# Redesigning a nanobody against an Rha family transcriptional regulator

The target was an Rha family transcriptional regulator from Enterobacterales.

Target sequence: MTMQSNNIDLMNDKLVDMVFITEFTGLSDKWFYKLISEGKFPKPIKLGRSSRWKESELKEWLYERIEQSRL

Starting nanobody, numbered sequentially along the chain: QVQLVESGGGLVQAGGSLRLSCAASGSLSGILFMGWYRQAPGKERELVAAILRRKDFPYYADSVKGRFTISRDNAKNTVYLQMNSLKPEDTAVYYCAALTAHPDDDYWGQGTQVTVSS

Here is the predicted structure of the unmutated complex.
Amino acid sequence: MTMQSNNIDLMNDKLVDMVFITEFTGLSDKWFYKLISEGKFPKPIKLGRSSRWKESELKEWLYERIEQSRL
Amino acid sequence: QVQLVESGGGLVQAGGSLRLSCAASGSLSGILFMGWYRQAPGKERELVAAILRRKDFPYYADSVKGRFTISRDNAKNTVYLQMNSLKPEDTAVYYCAALTAHPDDDYWGQGTQVTVSS
């Protein structure tokens, strides 16, 4: 938010990496890469060699998981 | 390989309180959420409250916000639902759930009846 006058950039919706996701959820990265391969977790935004996700995507995915539970 | 044991249900007058407990045993390493769902007769099961296993990050259904509080004790692998200001509409079987990240891979308790009389 430091230098923008009237442009929108991707950094306004916090970008997080896999380390953040694993610490936040308590699950290993293997869970998330398998889910991505199955189309059940958002694909990353590629920033060069790095993978990022919007924090809002993570939180939305979490909410959907608890709302869509089936037994 | 997760077992869930619920307790604390029963009959209570409207306006009263109950505290549900759910003790989890087995391997919890893949568990993302612990939470409570409920099902009243003739209705679909609905979320009541859930909390991340690793963070104090709760979710509540709108119908229970301000009245119910979910909490956990990680040393005991137990999640609690404090239910205050109970209404007859809260009458249901309450199920504890342990949810993995995969949608087909959930663990459920057997349920505990909560009945709120007017």

All structures and binding outcomes described here were computed by a model, and none was measured.

## Mutant 1

The binder changes p.Thr100Val/p.His102Asp/p.Asp106Gln, all in CDR3, were disfavored by the calculation relative to the starting sequence. His102 had hydrogen-bonded to target Glu38 and Lys40; aspartate formed a salt bridge with Lys40 but put a negative charge beside Glu38. Gln106 gave up the salt bridge to target Arg65, and Val100 lost contact with target Trp31. Poorer charge pairing was a plausible cause.

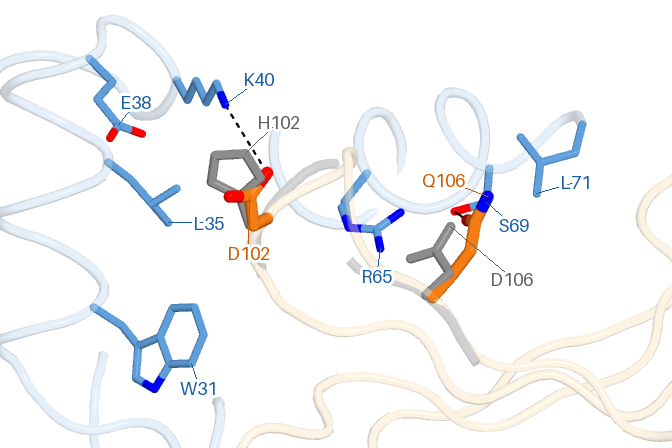
Changes p.His102Asp/p.Asp106Gln near target Glu38, Lys40 and Arg65, with old side chains gray, new ones orange and target residues blue. These views use one predicted model apiece and draw its polar contacts as dashes; the description keeps to bonds found in a majority of the models.

## Mutant 2

With p.Leu32Tyr/p.Phe33Ile/p.His102Met, the design came out far behind the parent sequence in the prediction. It could not be placed reliably, so its contacts were unknown. In the parent, CDR1 residues Leu32 and Phe33 had covered a hydrophobic target patch including Leu27, Trp61, Leu62 and Ile66, which the reshaped side chains may have fitted poorly.

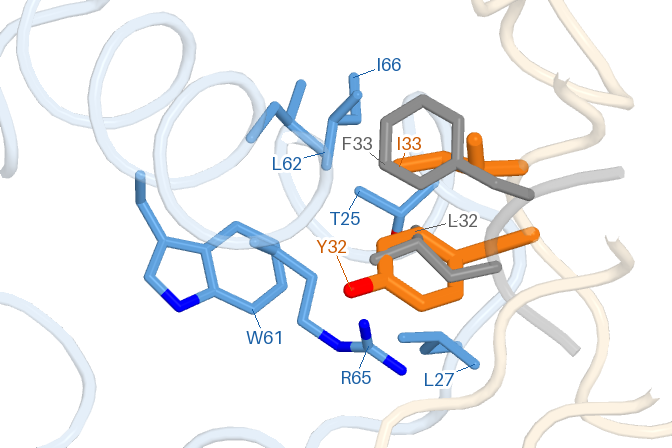
Changes p.Leu32Tyr/p.Phe33Ile with target Leu27, Trp61, Leu62 and Ile66.

## Mutant 3

The combination p.Ser29Leu/p.Ala50Ser/p.Leu99Asp underperformed badly in silico, and no dependable binding geometry emerged. Binder Ala50 and Leu99 had both rested against target Ile66, whereas Ser29 had only grazed the target. Surrounding a hydrophobic side chain with a hydroxyl and a carboxylate probably carried a desolvation cost.

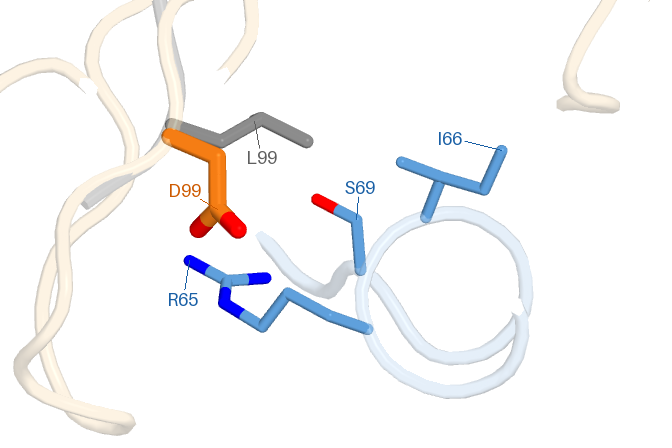
Change p.Leu99Asp, laid onto the parent's pose, beside target Arg65, Ile66 and Ser69.

## Mutant 4

Predicted affinity was lower for p.Ala50Tyr/p.Arg53Val/p.Asp106Glu. Tyr50 still met target Ile66, and Glu106 kept the salt bridge to target Arg65. However, Val53 lost the hydrogen bond to the backbone of target Gly26, and binder Tyr37 switched its hydrogen bond from the target's Ile66 backbone to Ser69. Either backbone bond may have mattered.

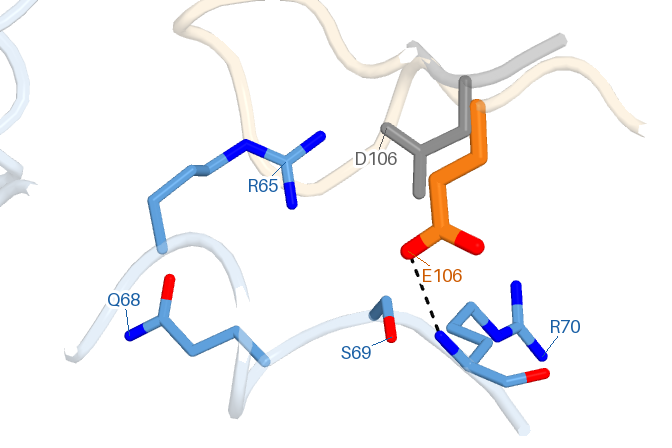
Change p.Asp106Glu with target Arg65, Ser69 and Arg70.

## Mutant 5

The pair p.Leu52Ile/p.Pro103Trp was inferior by the score. Ile52 in CDR2 added a contact with target Thr25, while Trp103 lay against target Gln68 instead of Lys40. Elsewhere, binder Arg53, Phe57 and Thr100 lost their respective links to target Gly26, Lys59 and Trp31, suggesting a shift in the overall fit.

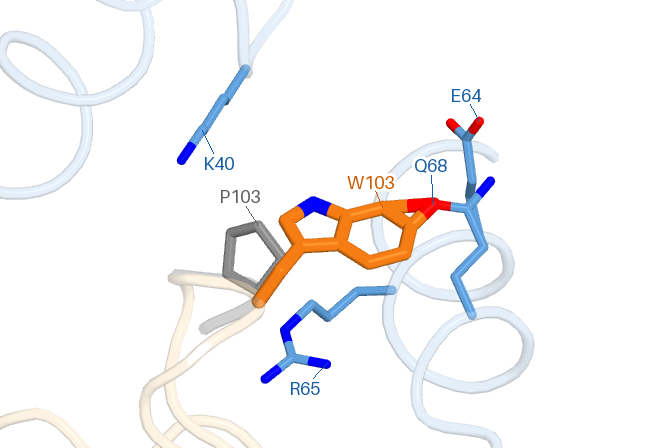
Change p.Pro103Trp with target Lys40 and Gln68.

## Mutant 6

The calculation strongly disfavored p.Leu32Ile/p.Leu99Gln and gave no trustworthy complex. Isoleucine branches closer to the backbone and might not have filled the space between target Thr25, Leu27, Trp61 and Leu62 as Leu32 had. Glutamine introduced a polar amide where Leu99 had met target Ile66. The two effects could not be separated.

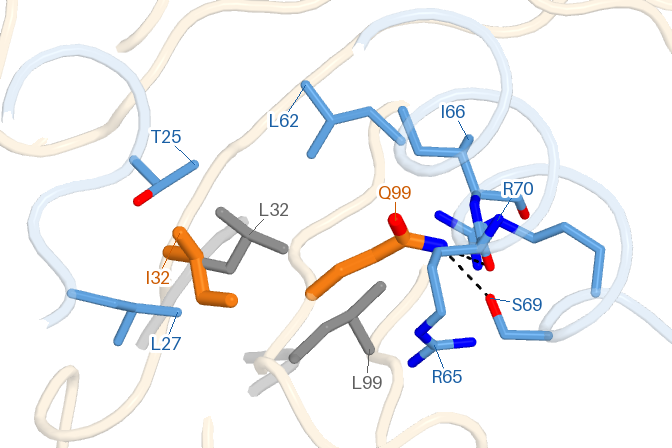
Changes p.Leu32Ile/p.Leu99Gln with target Thr25, Leu27, Leu62 and Ile66.

## Mutant 7

The pair p.Leu52Met/p.Lys55Arg came out ahead in the prediction and became the parent sequence. Lys55 had simply leaned on target Phe24; arginine kept that contact and hydrogen-bonded to the backbone of target Glu23 and Phe24. Its guanidinium likely suited the carbonyls near this helix end. Met52 additionally reached target Thr25. The gain came although binder Arg53 and His102 lost their hydrogen bonds to target Gly26 and Lys40, respectively.

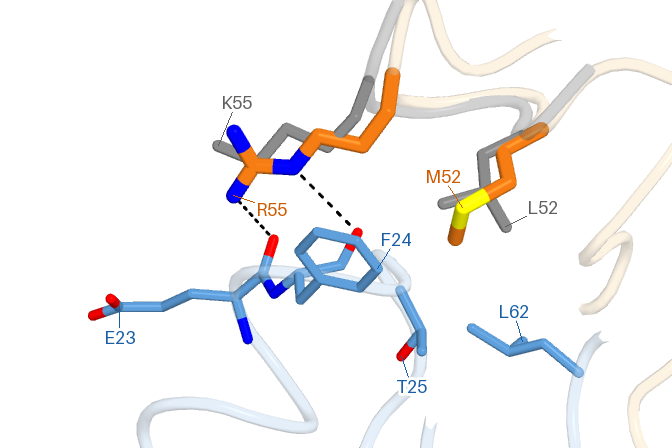
Changes p.Leu52Met/p.Lys55Arg with target Glu23, Phe24, Thr25 and Leu62.

## Mutant 8

The set p.Leu28Ile/p.Met52Leu/p.Arg54Val outperformed the parent in silico and was carried forward. Val54 lay against target Thr25 and Gly26 as arginine had, the restored Leu52 touched target Phe24, and Ile28 made no lasting contact. Binder Arg53 regained its bond to target Gly26, and binder Phe57 again met target Lys59. CDR2 may have settled better, though no single change could be credited.

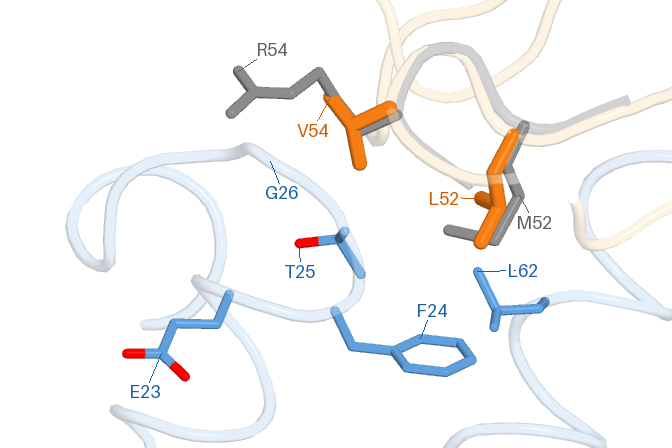
Changes p.Met52Leu/p.Arg54Val with target Phe24, Thr25 and Gly26.

## Mutant 9

Predicted affinity was higher for p.Ala50Val/p.Thr100Met/p.His102Tyr, which became the parent sequence. Tyr102 kept histidine's hydrogen bond to target Glu38 and spread its larger ring across target Trp31, Lys34 and Leu35. The backbone bond from position 102 to target Arg65 disappeared, while binder Ala101 gained one. Val50 stayed on target Ile66, and Met100 kept its backbone bond to Arg65 but left Trp31. Broader aromatic coverage plausibly helped, although the changes were not tested separately.

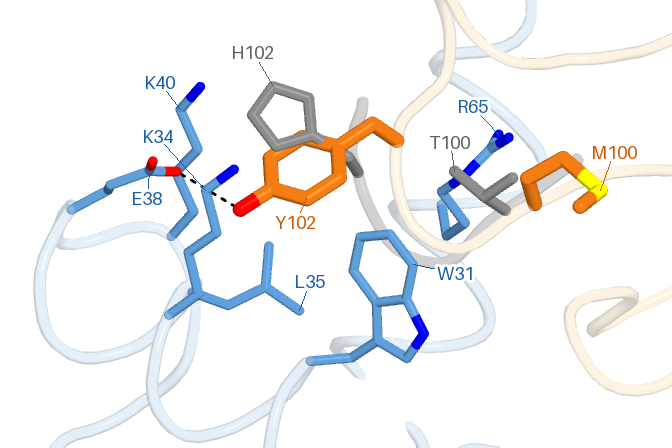
Changes p.Thr100Met/p.His102Tyr with target Trp31, Lys34, Leu35, Glu38 and Arg65.

## Mutant 10

The mutant p.Ser29Phe/p.Ala101Leu/p.Tyr102Lys fell behind the new parent in the prediction. Lys102 formed a salt bridge with target Glu38, but gave up the ring's contacts and sat near the positive target residues Lys34 and Lys40. Leu101 reached further, to target Leu27, Leu35 and Trp61, and Phe29 remained peripheral. The added contacts apparently did not compensate.

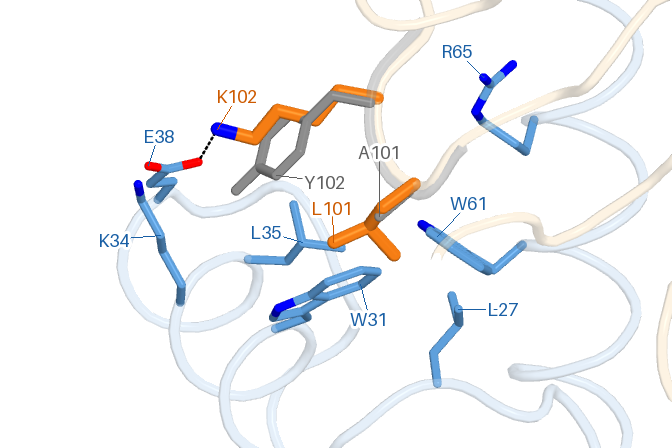
Changes p.Ala101Leu/p.Tyr102Lys with target Trp31, Lys34, Glu38 and Trp61.

## Mutant 11

By the score, p.Ser29Thr/p.Arg53Pro/p.Ala101Leu was far inferior. Pro53 lost the hydrogen bond to target Gly26 and may have distorted CDR2, while Thr29 only skimmed the surface. Leu101 again gained target Leu35 and Trp61, but binder Tyr102 lost target Trp31 and Lys34, suggesting that the larger neighbor crowded it.

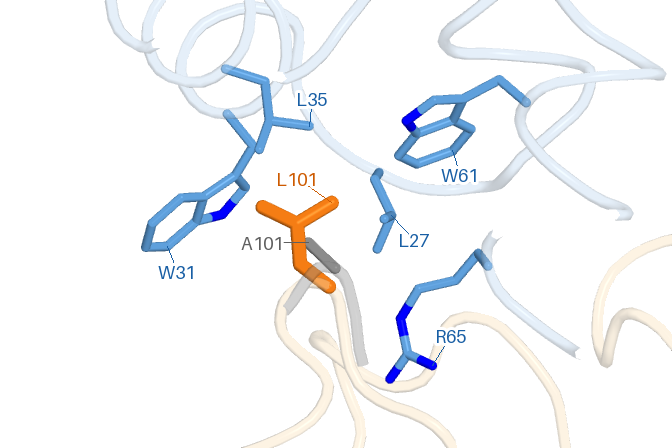
Change p.Ala101Leu with target Trp31, Leu35 and Trp61.

## Mutant 12

Predicted affinity dropped sharply with p.Leu32Ile/p.Tyr102Ser. Ile32 retained target Leu27 and Trp61 but no longer reached Thr25 or Leu62. Ser102 offered only a backbone hydrogen bond to target Arg65 in place of tyrosine's broad coverage. Thinner packing at both sites was the likely explanation.

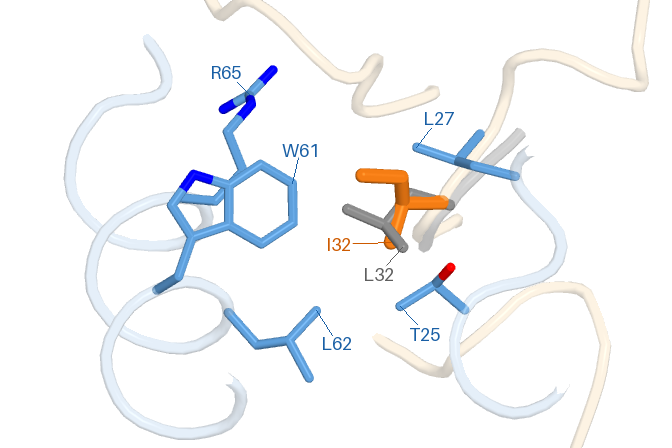
Change p.Leu32Ile with target Thr25, Leu27, Trp61 and Leu62.

## Mutant 13

The changes p.Val54Ala/p.Arg55Lys/p.Tyr102Arg underperformed in silico. Arg102 touched target Trp31 and paired with Glu38 but, like lysine, lay near target Lys34 and Lys40. Returning to Lys55 removed the hydrogen bonds to the target's Glu23 and Phe24 backbone, and Ala54 lost target Gly26. Each could have contributed.

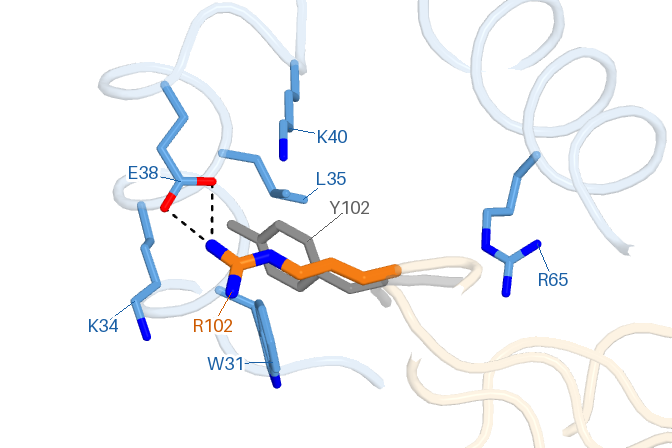
Change p.Tyr102Arg with target Trp31, Lys34, Glu38 and Lys40.

## Mutant 14

The set p.Leu52Ala/p.Leu99Phe/p.Asp106Glu was heavily disfavored by the calculation. Its placement was too uncertain for contacts to explain the result. Alanine shortened the side chain that had met target Phe24, while phenylalanine and glutamate enlarged those that had adjoined target Ser69.

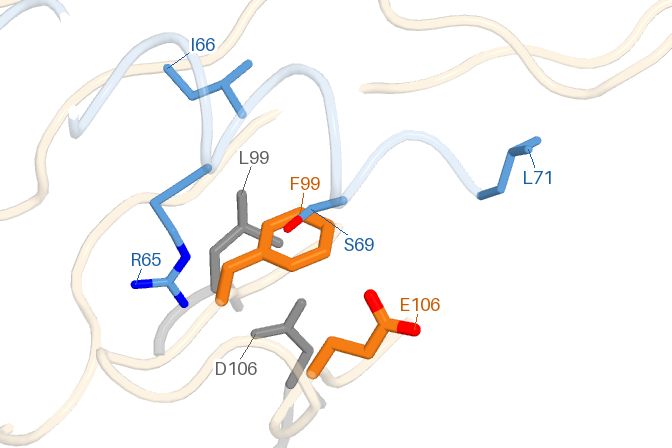
Changes p.Leu99Phe/p.Asp106Glu with target Arg65, Ile66 and Ser69.

## Mutant 15

The prediction put p.Ser29Asp/p.Phe33Trp/p.Val54Tyr far behind the parent sequence. Trp33 added a contact with target Tyr63 and a hydrogen bond to the backbone of target Leu62, and Asp29 stayed marginal. Tyr54, however, disengaged from target Thr25 and Gly26, and binder Arg55 lost its bond to target Glu23. The bulkier rings may have unseated CDR2.

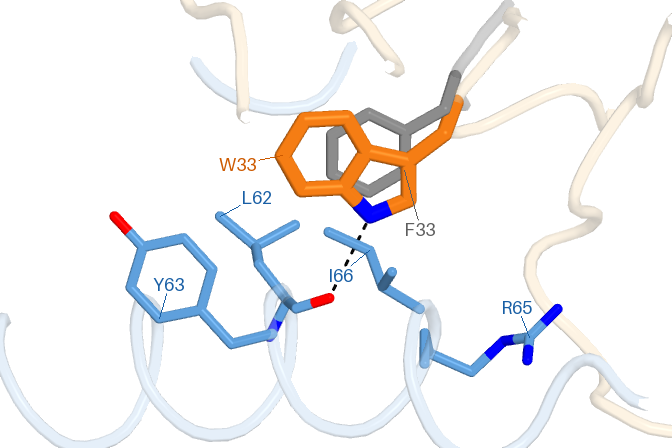
Change p.Phe33Trp with target Leu62, Tyr63 and Ile66.

## Mutant 16

With p.Leu99Pro/p.Tyr102Asn, predicted affinity was much lower. Asn102 hydrogen-bonded to target Lys40, which also gained a salt bridge from binder Asp104, but tyrosine's contacts along the target helix from Trp31 to Glu38 vanished. Pro99 still touched target Ser69, though it may have constrained the CDR3 backbone.

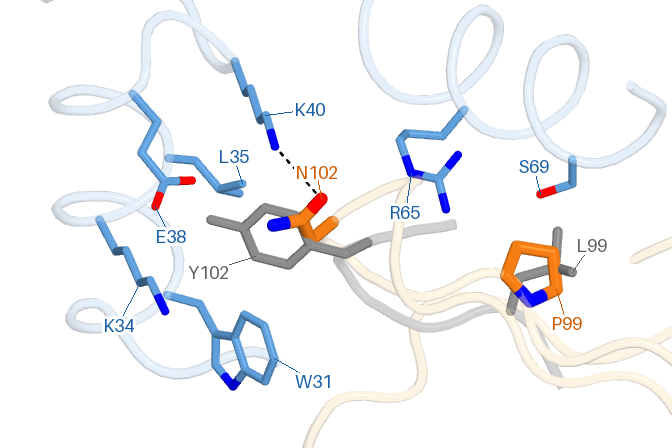
Changes p.Leu99Pro/p.Tyr102Asn with target Trp31, Glu38, Lys40 and Ser69.

## Mutant 17

The mutant p.Ser29Asn/p.Val50Ile/p.Phe57Trp came out about level in the prediction, so the parent sequence was kept. Ile50 maintained contact with target Ile66, and Asn29 hardly engaged. Trp57 held target Phe24 and Tyr63 while exchanging Lys59 for Leu62. Positions 50 and 57 seemed to tolerate somewhat larger hydrophobic groups.

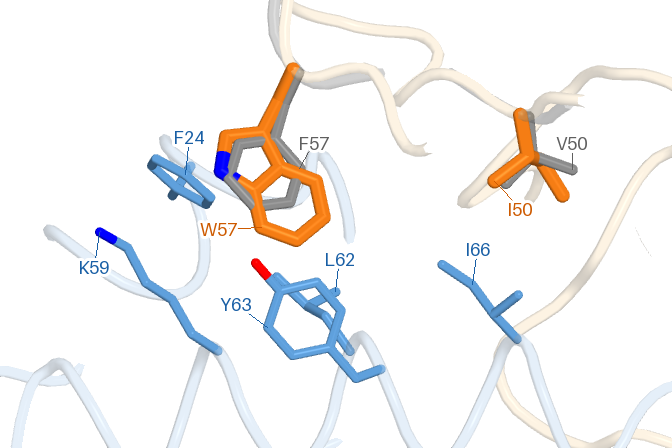
Changes p.Val50Ile/p.Phe57Trp with target Phe24, Leu62, Tyr63 and Ile66.

## Mutant 18

The combination p.Phe57Tyr/p.Tyr59Ile/p.Asp106Leu proved far inferior by the score. Tyr57 kept only target Phe24, whereas Ile59 preserved contacts with target Tyr63 and Ile66. Leu106 could not form the salt bridge to target Arg65, and binder Tyr37 lost its hold on target Ile66 and Ser69. A looser grip along this helix probably outweighed the contacts gained elsewhere.

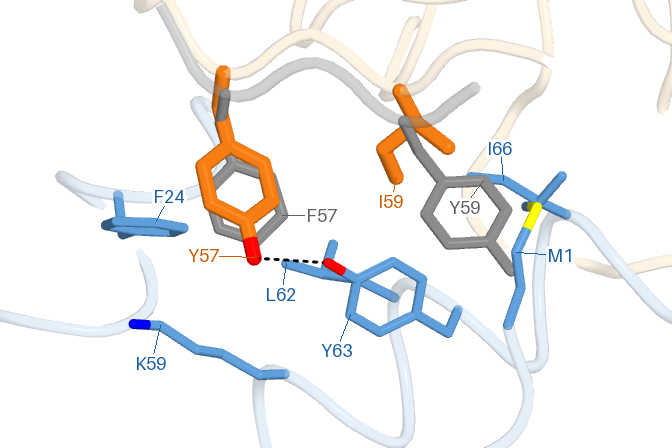
Changes p.Phe57Tyr/p.Tyr59Ile with target Phe24, Lys59, Tyr63 and Ile66.

## The resulting design and the target's preferences

Mutant 9 was the best overall, carrying p.Leu28Ile/p.Ala50Val/p.Arg54Val/p.Lys55Arg/p.Thr100Met/p.His102Tyr. It came out far ahead of the starting nanobody in the prediction, with a confidently modelled interface.

Final sequence: QVQLVESGGGLVQAGGSLRLSCAASGSISGILFMGWYRQAPGKERELVAVILRVRDFPYYADSVKGRFTISRDNAKNTVYLQMNSLKPEDTAVYYCAALMAYPDDDYWGQGTQVTVSS

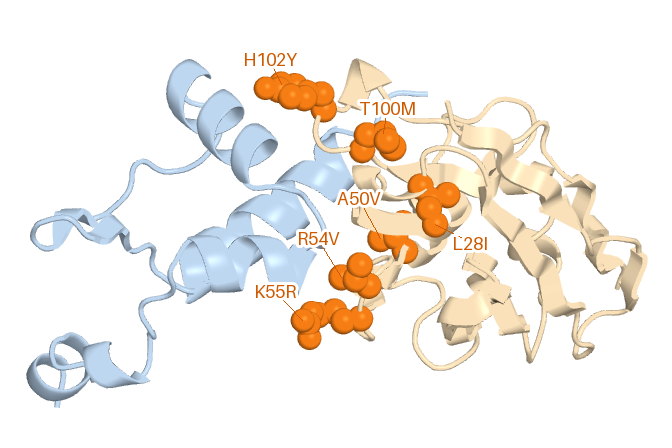
The whole final complex, with the target pale blue, the binder pale orange and side chains differing from the start as orange spheres.

Because every mutant combined changes, the preferences of individual positions remained inferences. The predictions favored close hydrophobic coverage of target Phe24, Trp61, Leu62 and Ile66. On the binder, this meant Leu32 and Phe33, valine or isoleucine at 50, and aromatic rings at 57 and 59, with Leu99 retained beside target Ser69.

Around that core, they favored binder Arg53 and Arg55 bonding to the target backbone, a compact Val54 between them, and Asp106 paired with target Arg65. At binder position 102, they preferred a neutral aromatic residue able to cover target Trp31 and Leu35 while hydrogen-bonding to Glu38.

The calculation disfavored mutants with charged or small residues at binder position 102, leucine at 101, or any tested replacement of Leu32, Phe33, Arg53, Leu99 or Asp106. New salt bridges and extra contacts brought no predicted gain when the packing of Tyr102 was sacrificed.